Target, the DUF937 domain-containing protein from Microvirga: MYGPSASSIDPSSPIAVAVGALLTSRGGKEHGEGLRQLLDRFIHCGHGAIAQSWVGLGDNQPVTPNHLEEALGPATIYALARQSGLPSQELLTELSRHLPGIVDKLTPLGQVPDAHKTHQPPEP

Starting nanobody, numbered sequentially along its chain: QVQLVESGGALVQPGGSLRLSCAASGFTFRDEKVRWYRQAPGKEREWVAGMSGFGGITSYEDSVKGRFTISRDDARNTVYLQMNSLKPEDTAVYYCNVRLFSSYWGQGTQVTVSS

All structures and binding outcomes here are computational predictions, not measurements.

## Round 1: CDR2

I57T and T58Y leave predicted binding about the same, so the starting design remains the current lead. The smaller threonine rests against target Leu57 as isoleucine does, and binder position 58 only grazes that leucine with either side chain.

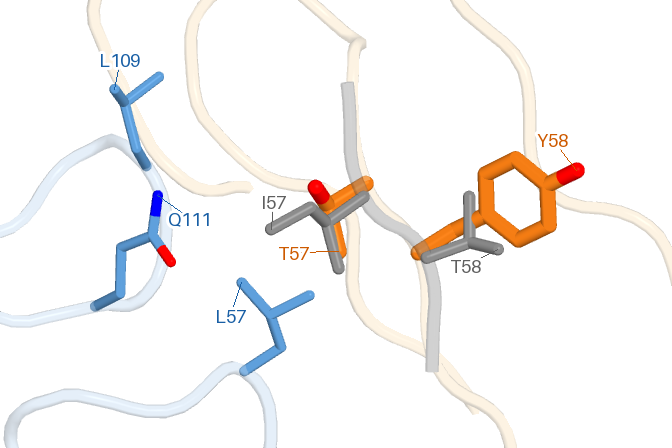
I57T and T58Y, with old side chains gray, new ones orange, and target Leu57, Leu109 and Gln111 blue. Each close-up shows one of several predicted models, with close polar atoms joined by dashes; a bond that most other predictions lack is treated as absent in the text.

## Round 2: CDR2 and CDR3

F54Y, R99Y and F101D give a comparable predicted binder and are not kept. Binder position 99 trades a salt bridge to target Asp59 for contact with Gly101. Binder position 101 leaves target Ile9, Ile102 and Lys105 for Ser8, while position 54 stays peripheral. The original CDR3 contacts therefore seem replaceable.

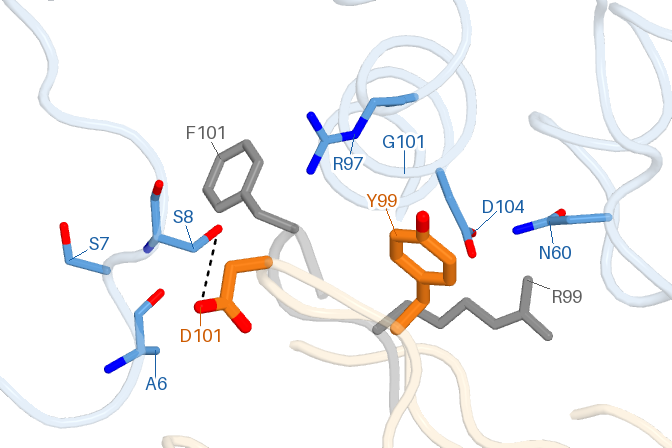
F101D and R99Y near target Ser8, Gly101 and Asp104.

## Round 3: CDR2

With F54L and S59F, the design is a poorer predicted binder. Binder Leu54 settles against target Leu109, and Phe59 against target Leu57 and Gly58, but binder Arg35 loses its packing against Leu57. The added bulk may disturb an existing fit, though neither replacement is tested alone.

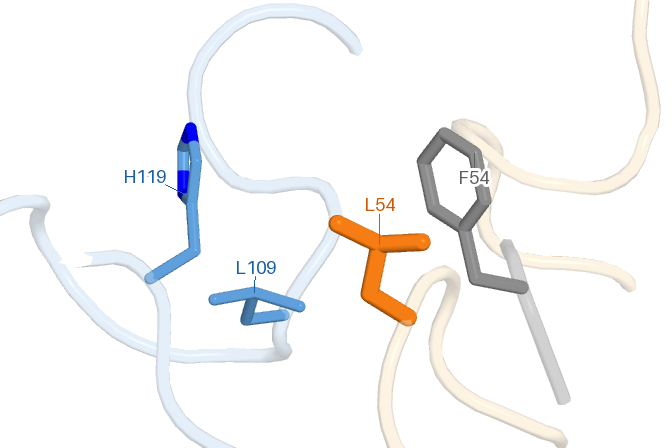
F54L beside target Leu109 and His119.

## Round 4: CDR2

S52A, G53N and I57L make little predicted difference, and the current lead stands. Binder positions 52 and 57 still meet target Leu109 and Leu57, respectively. Binder Asn53 adds packing against target Pro108 and retains the hydrogen bond between their backbones.

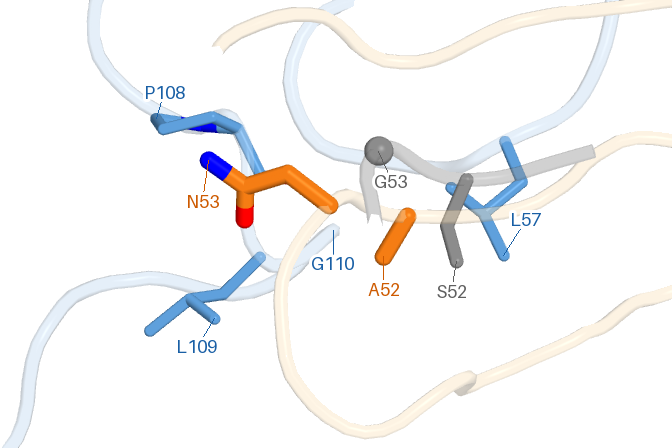
S52A and G53N near target Leu57, Pro108 and Leu109.

## Round 5: CDR1 and CDR3

D31N with S102R yields an equivalent predicted binder and is set aside. Binder position 31 only brushes target Pro108, and position 102 has no stable partner before or after, which may explain why these charge changes matter little.

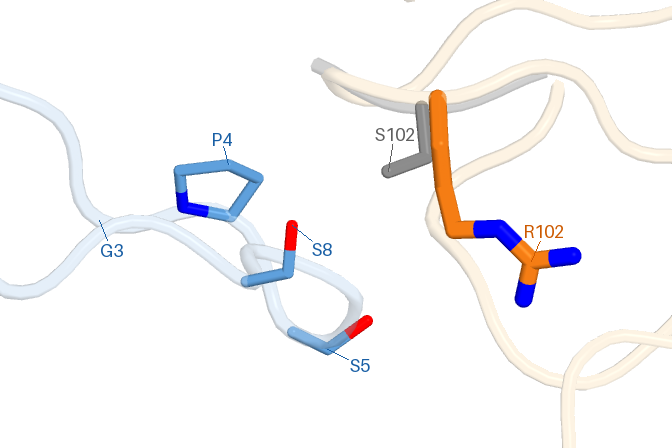
S102R near target Pro4, Ser5 and Ser8.

## Round 6: CDR1 and CDR2

D31E and S52A make a better predicted binder, which becomes the current lead. Binder Glu31 still skims target Pro108, and Ala52 takes over serine's contact with target Leu109. Alanine may suit that nonpolar neighbour, but it brought no gain alongside other replacements in round 4, and the unchanged contacts do not explain the improvement.

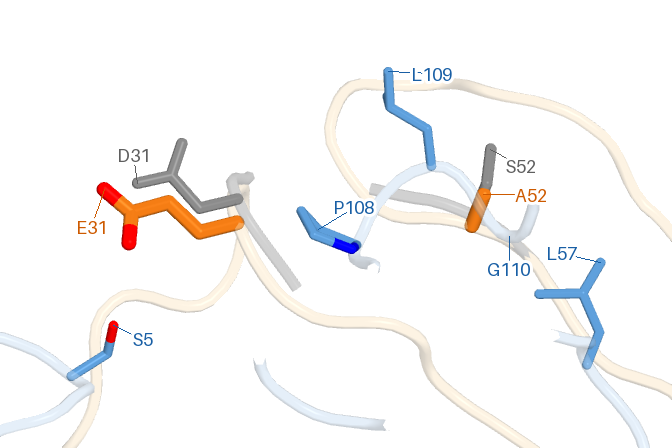
S52A and D31E with target Pro108 and Leu109.

## Round 7: CDR1 and CDR3

R35T and R99W produce a far poorer predicted binder, with no reliable placement on the target. In the current lead, Arg35 hydrogen-bonds to the target backbone from Gly56 to Gly58 and pairs with target Asp104. Binder Arg99 forms salt bridges with target Asp59 and Asp104. Removing both positive charges probably leaves this acidic patch poorly matched.

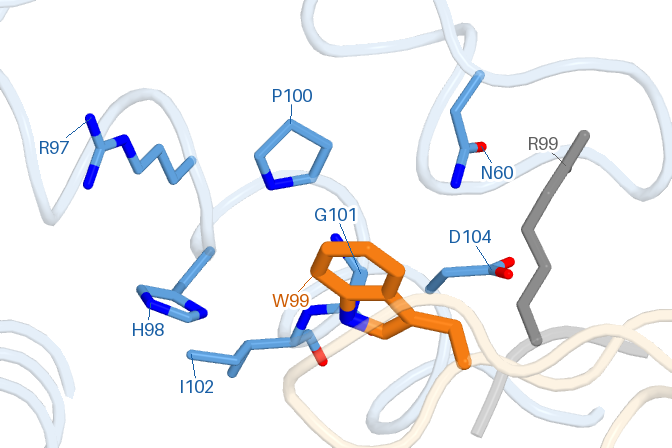
R99W near target Asn60, Gly101 and Asp104.

## Round 8: CDR1 and CDR3

The K33L, F101M variant is a much poorer predicted binder and cannot be positioned confidently. Binder Lys33 normally forms a salt bridge with target Asp104 and hydrogen-bonds to the backbone of target Trp54, Val55, Gly56, Asp104 and Thr107. Leucine's side chain can do neither, making it the likelier cause, although F101M is not tested separately.

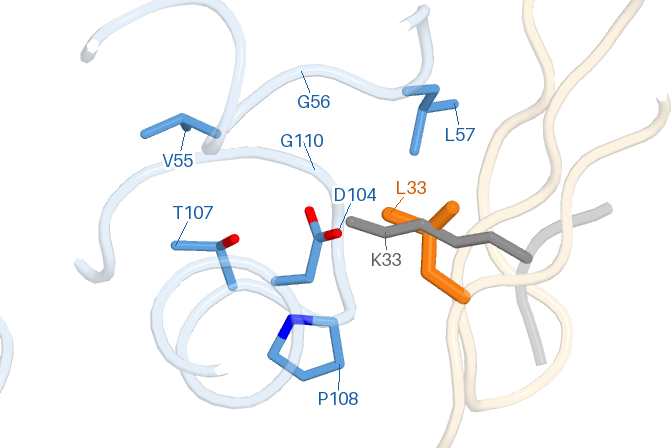
K33L among target Val55, Gly56, Asp104 and Thr107.

## Round 9: CDR2 and CDR3

G53A, I57R and R99Q give a better predicted binder, and all are carried forward. Binder Ala53 keeps the backbone hydrogen bond to target Pro108 and adds packing there. Binder Arg57 still lies against target Leu57, while also hydrogen-bonding to the backbone of target Leu109 and Gly110. Binder Gln99 gives up arginine's salt bridges but touches target Gly101 and Asp104. The CDR2 gains may outweigh that loss, though individual contributions are unresolved.

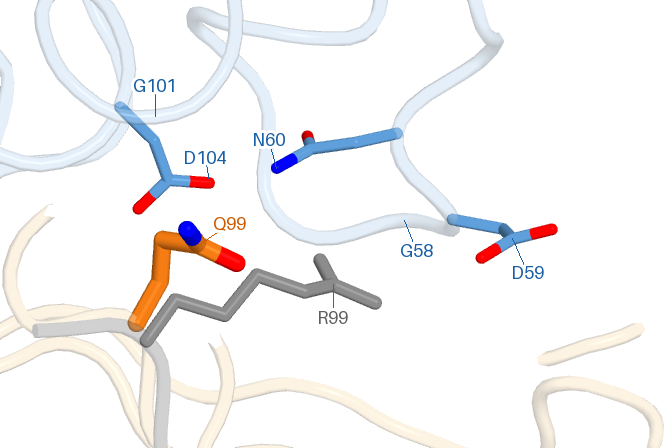
R99Q near target Asp59, Gly101 and Asp104.

## Round 10: CDR2 and CDR3

A poorer predicted binder results from A52S, Q99F and F101T. Binder Ser52 still meets target Leu109, and Phe99 lies against target Asn60 and Asp104. Binder Thr101, however, loses phenylalanine's contacts with target Ile102 and Lys105, and binder Arg57 drops its hydrogen bond to target Gly110. Either loss could contribute.

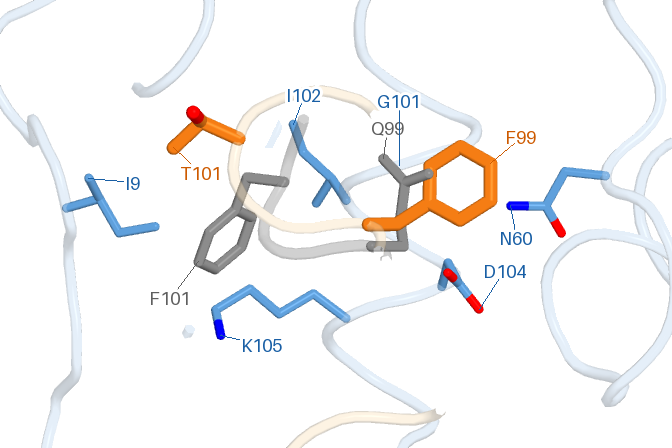
Q99F and F101T with target Asn60, Ile102, Asp104 and Lys105.

## Round 11: CDR2 and CDR3

After G56I and S102R, predicted binding is essentially unchanged, and neither is retained. Binder Ile56 gains contact with target Leu109, while Arg102 finds no steady partner. Extra nonpolar contact at that leucine appears to offer little.

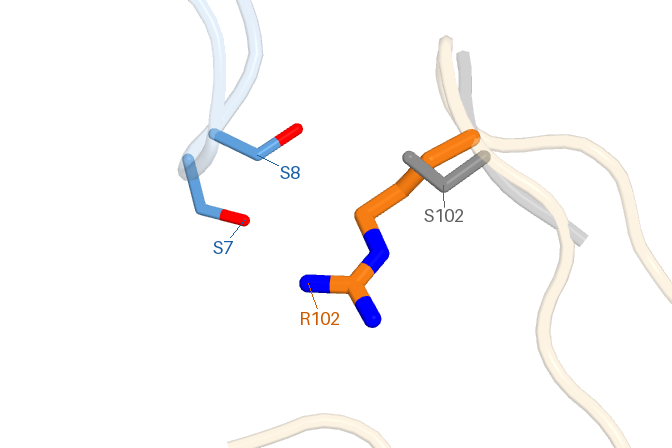
S102R beside target Ser7 and Ser8.

## Round 12: CDR1, CDR2 and CDR3

K33S, T58I and L100Y make a far poorer predicted binder, with no dependable bound structure. In the current lead, Thr58 and Leu100 only graze the target, whereas Lys33 holds an extensive polar network. Serine is short and uncharged, so losing the lysine is again the likeliest explanation.

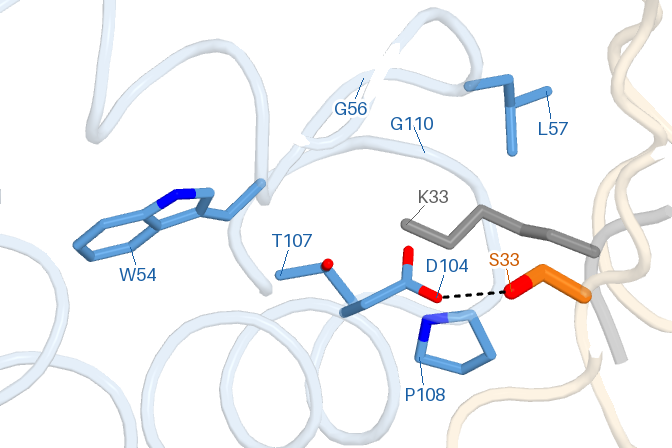
K33S among target Trp54, Gly56, Asp104 and Thr107.

## Round 13: CDR3

Together, F101D and S102R give a better predicted binder and join the current lead. Binder Asp101 exchanges packing against target Ile102 and Lys105 for a hydrogen bond to Ser8. Binder Arg102 rests on target Ala6, where serine only brushed target Ser7. Each replacement appeared earlier in other combinations without a gain, so the benefit may depend on their pairing or on the replacements already adopted.

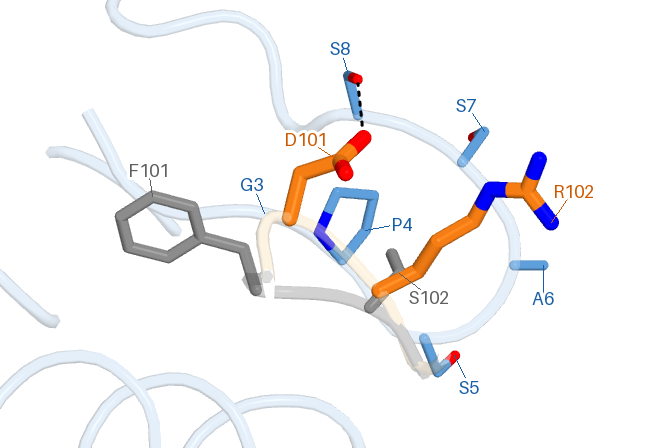
F101D and S102R near target Ala6, Ser7 and Ser8, with the old binder overlaid on the new pose.

## Round 14: CDR1 and CDR3

E31L plus Q99Y is a much poorer predicted binder. Binder position 31 remains marginal at target Pro108, and Tyr99 keeps contact with target Gly101 but loses Asp104. These small changes do not explain so large a drop, especially as Tyr99 was tolerated in round 2.

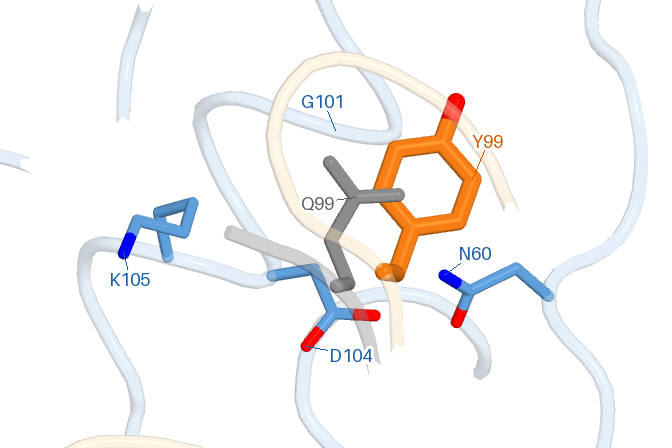
Q99Y near target Gly101, Asp104 and Lys105.

## Round 15: CDR1 and CDR2

E32Y and R57Y leave the design a poorer predicted binder. Binder Tyr32 touches target Lys105 but cannot reproduce glutamate's salt bridge. Binder Tyr57 loses the hydrogen bonds to target Leu109 and Gly110 and hardly reaches the surface. Both polar losses plausibly matter.

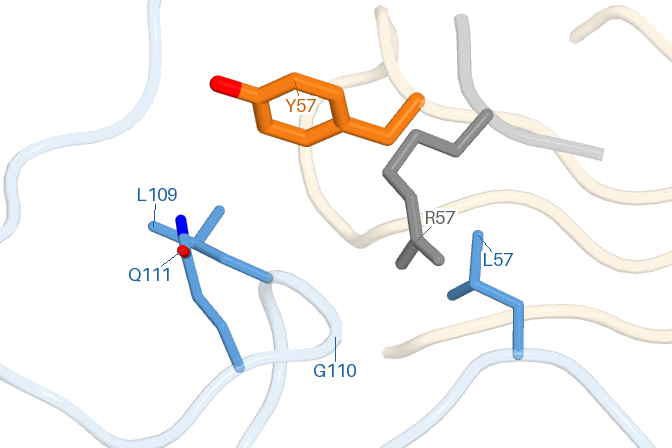
R57Y beside target Leu57, Leu109, Gly110 and Gln111.

## Round 16: CDR1 and CDR2

With R35T and A53V, the design is a far poorer predicted binder and has no trustworthy pose. Threonine is too short to mimic binder Arg35 along target Gly56 to Gly58, and has no charge for Asp104. Valine might also crowd target Pro108, but the similar result in round 7 points toward the shared R35T.

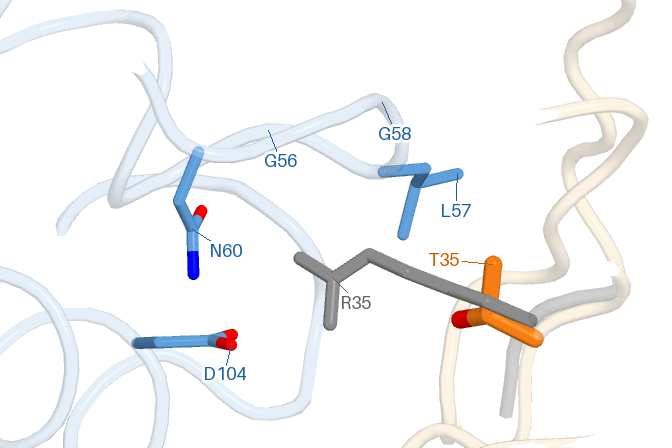
R35T near target Gly56, Leu57, Gly58 and Asp104, with the variant overlaid on the earlier design's pose.

## The final design

The round 13 design is the best overall and a far better predicted binder than the start, with a confidently modelled interface. It carries D31E, S52A, G53A, I57R, R99Q, F101D and S102R.

Final sequence: QVQLVESGGALVQPGGSLRLSCAASGFTFREEKVRWYRQAPGKEREWVAGMAAFGGRTSYEDSVKGRFTISRDDARNTVYLQMNSLKPEDTAVYYCNVQLDRSYWGQGTQVTVSS

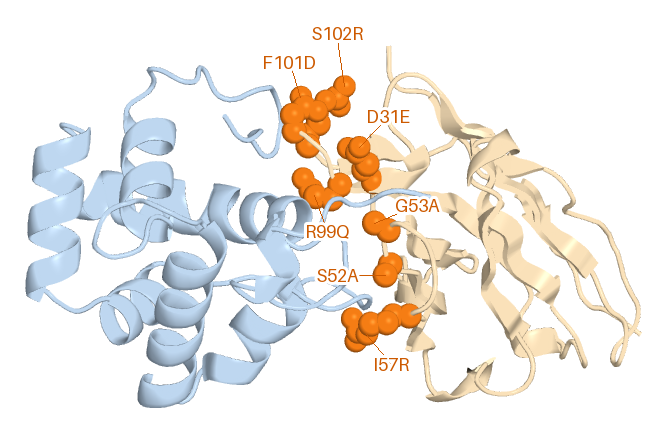
The final complex, with the target pale blue, the binder pale orange and side chains that differ from the start as orange spheres.

## What this target wants

The predictions favor long, positively charged side chains at binder positions 33 and 35, where lysine and arginine engage target Asp104 and the backbone from Trp54 to Gly58. They also favor an acidic residue at binder position 32, opposite target Lys105, and arginine at 57, reaching the backbone of target Leu109 and Gly110. Framework Tyr37 and Trp47 contact the target's Leu57 to Asp59 loop but are never varied.

Around this core, the preferred combination has small alanines at binder positions 52 and 53 against target Leu109 and Pro108, glutamine at binder position 99, and binder Asp101 with Arg102 facing target Ser8 and Ala6. All were adopted in groups, so individual credit is uncertain.

Above all, the predictions argue against removing binder Lys33 or Arg35. Aromatic replacements at binder positions 32, 57, 59 and 99 appear only in variants with unchanged or poorer predicted binding, and added nonpolar contact does not reliably help.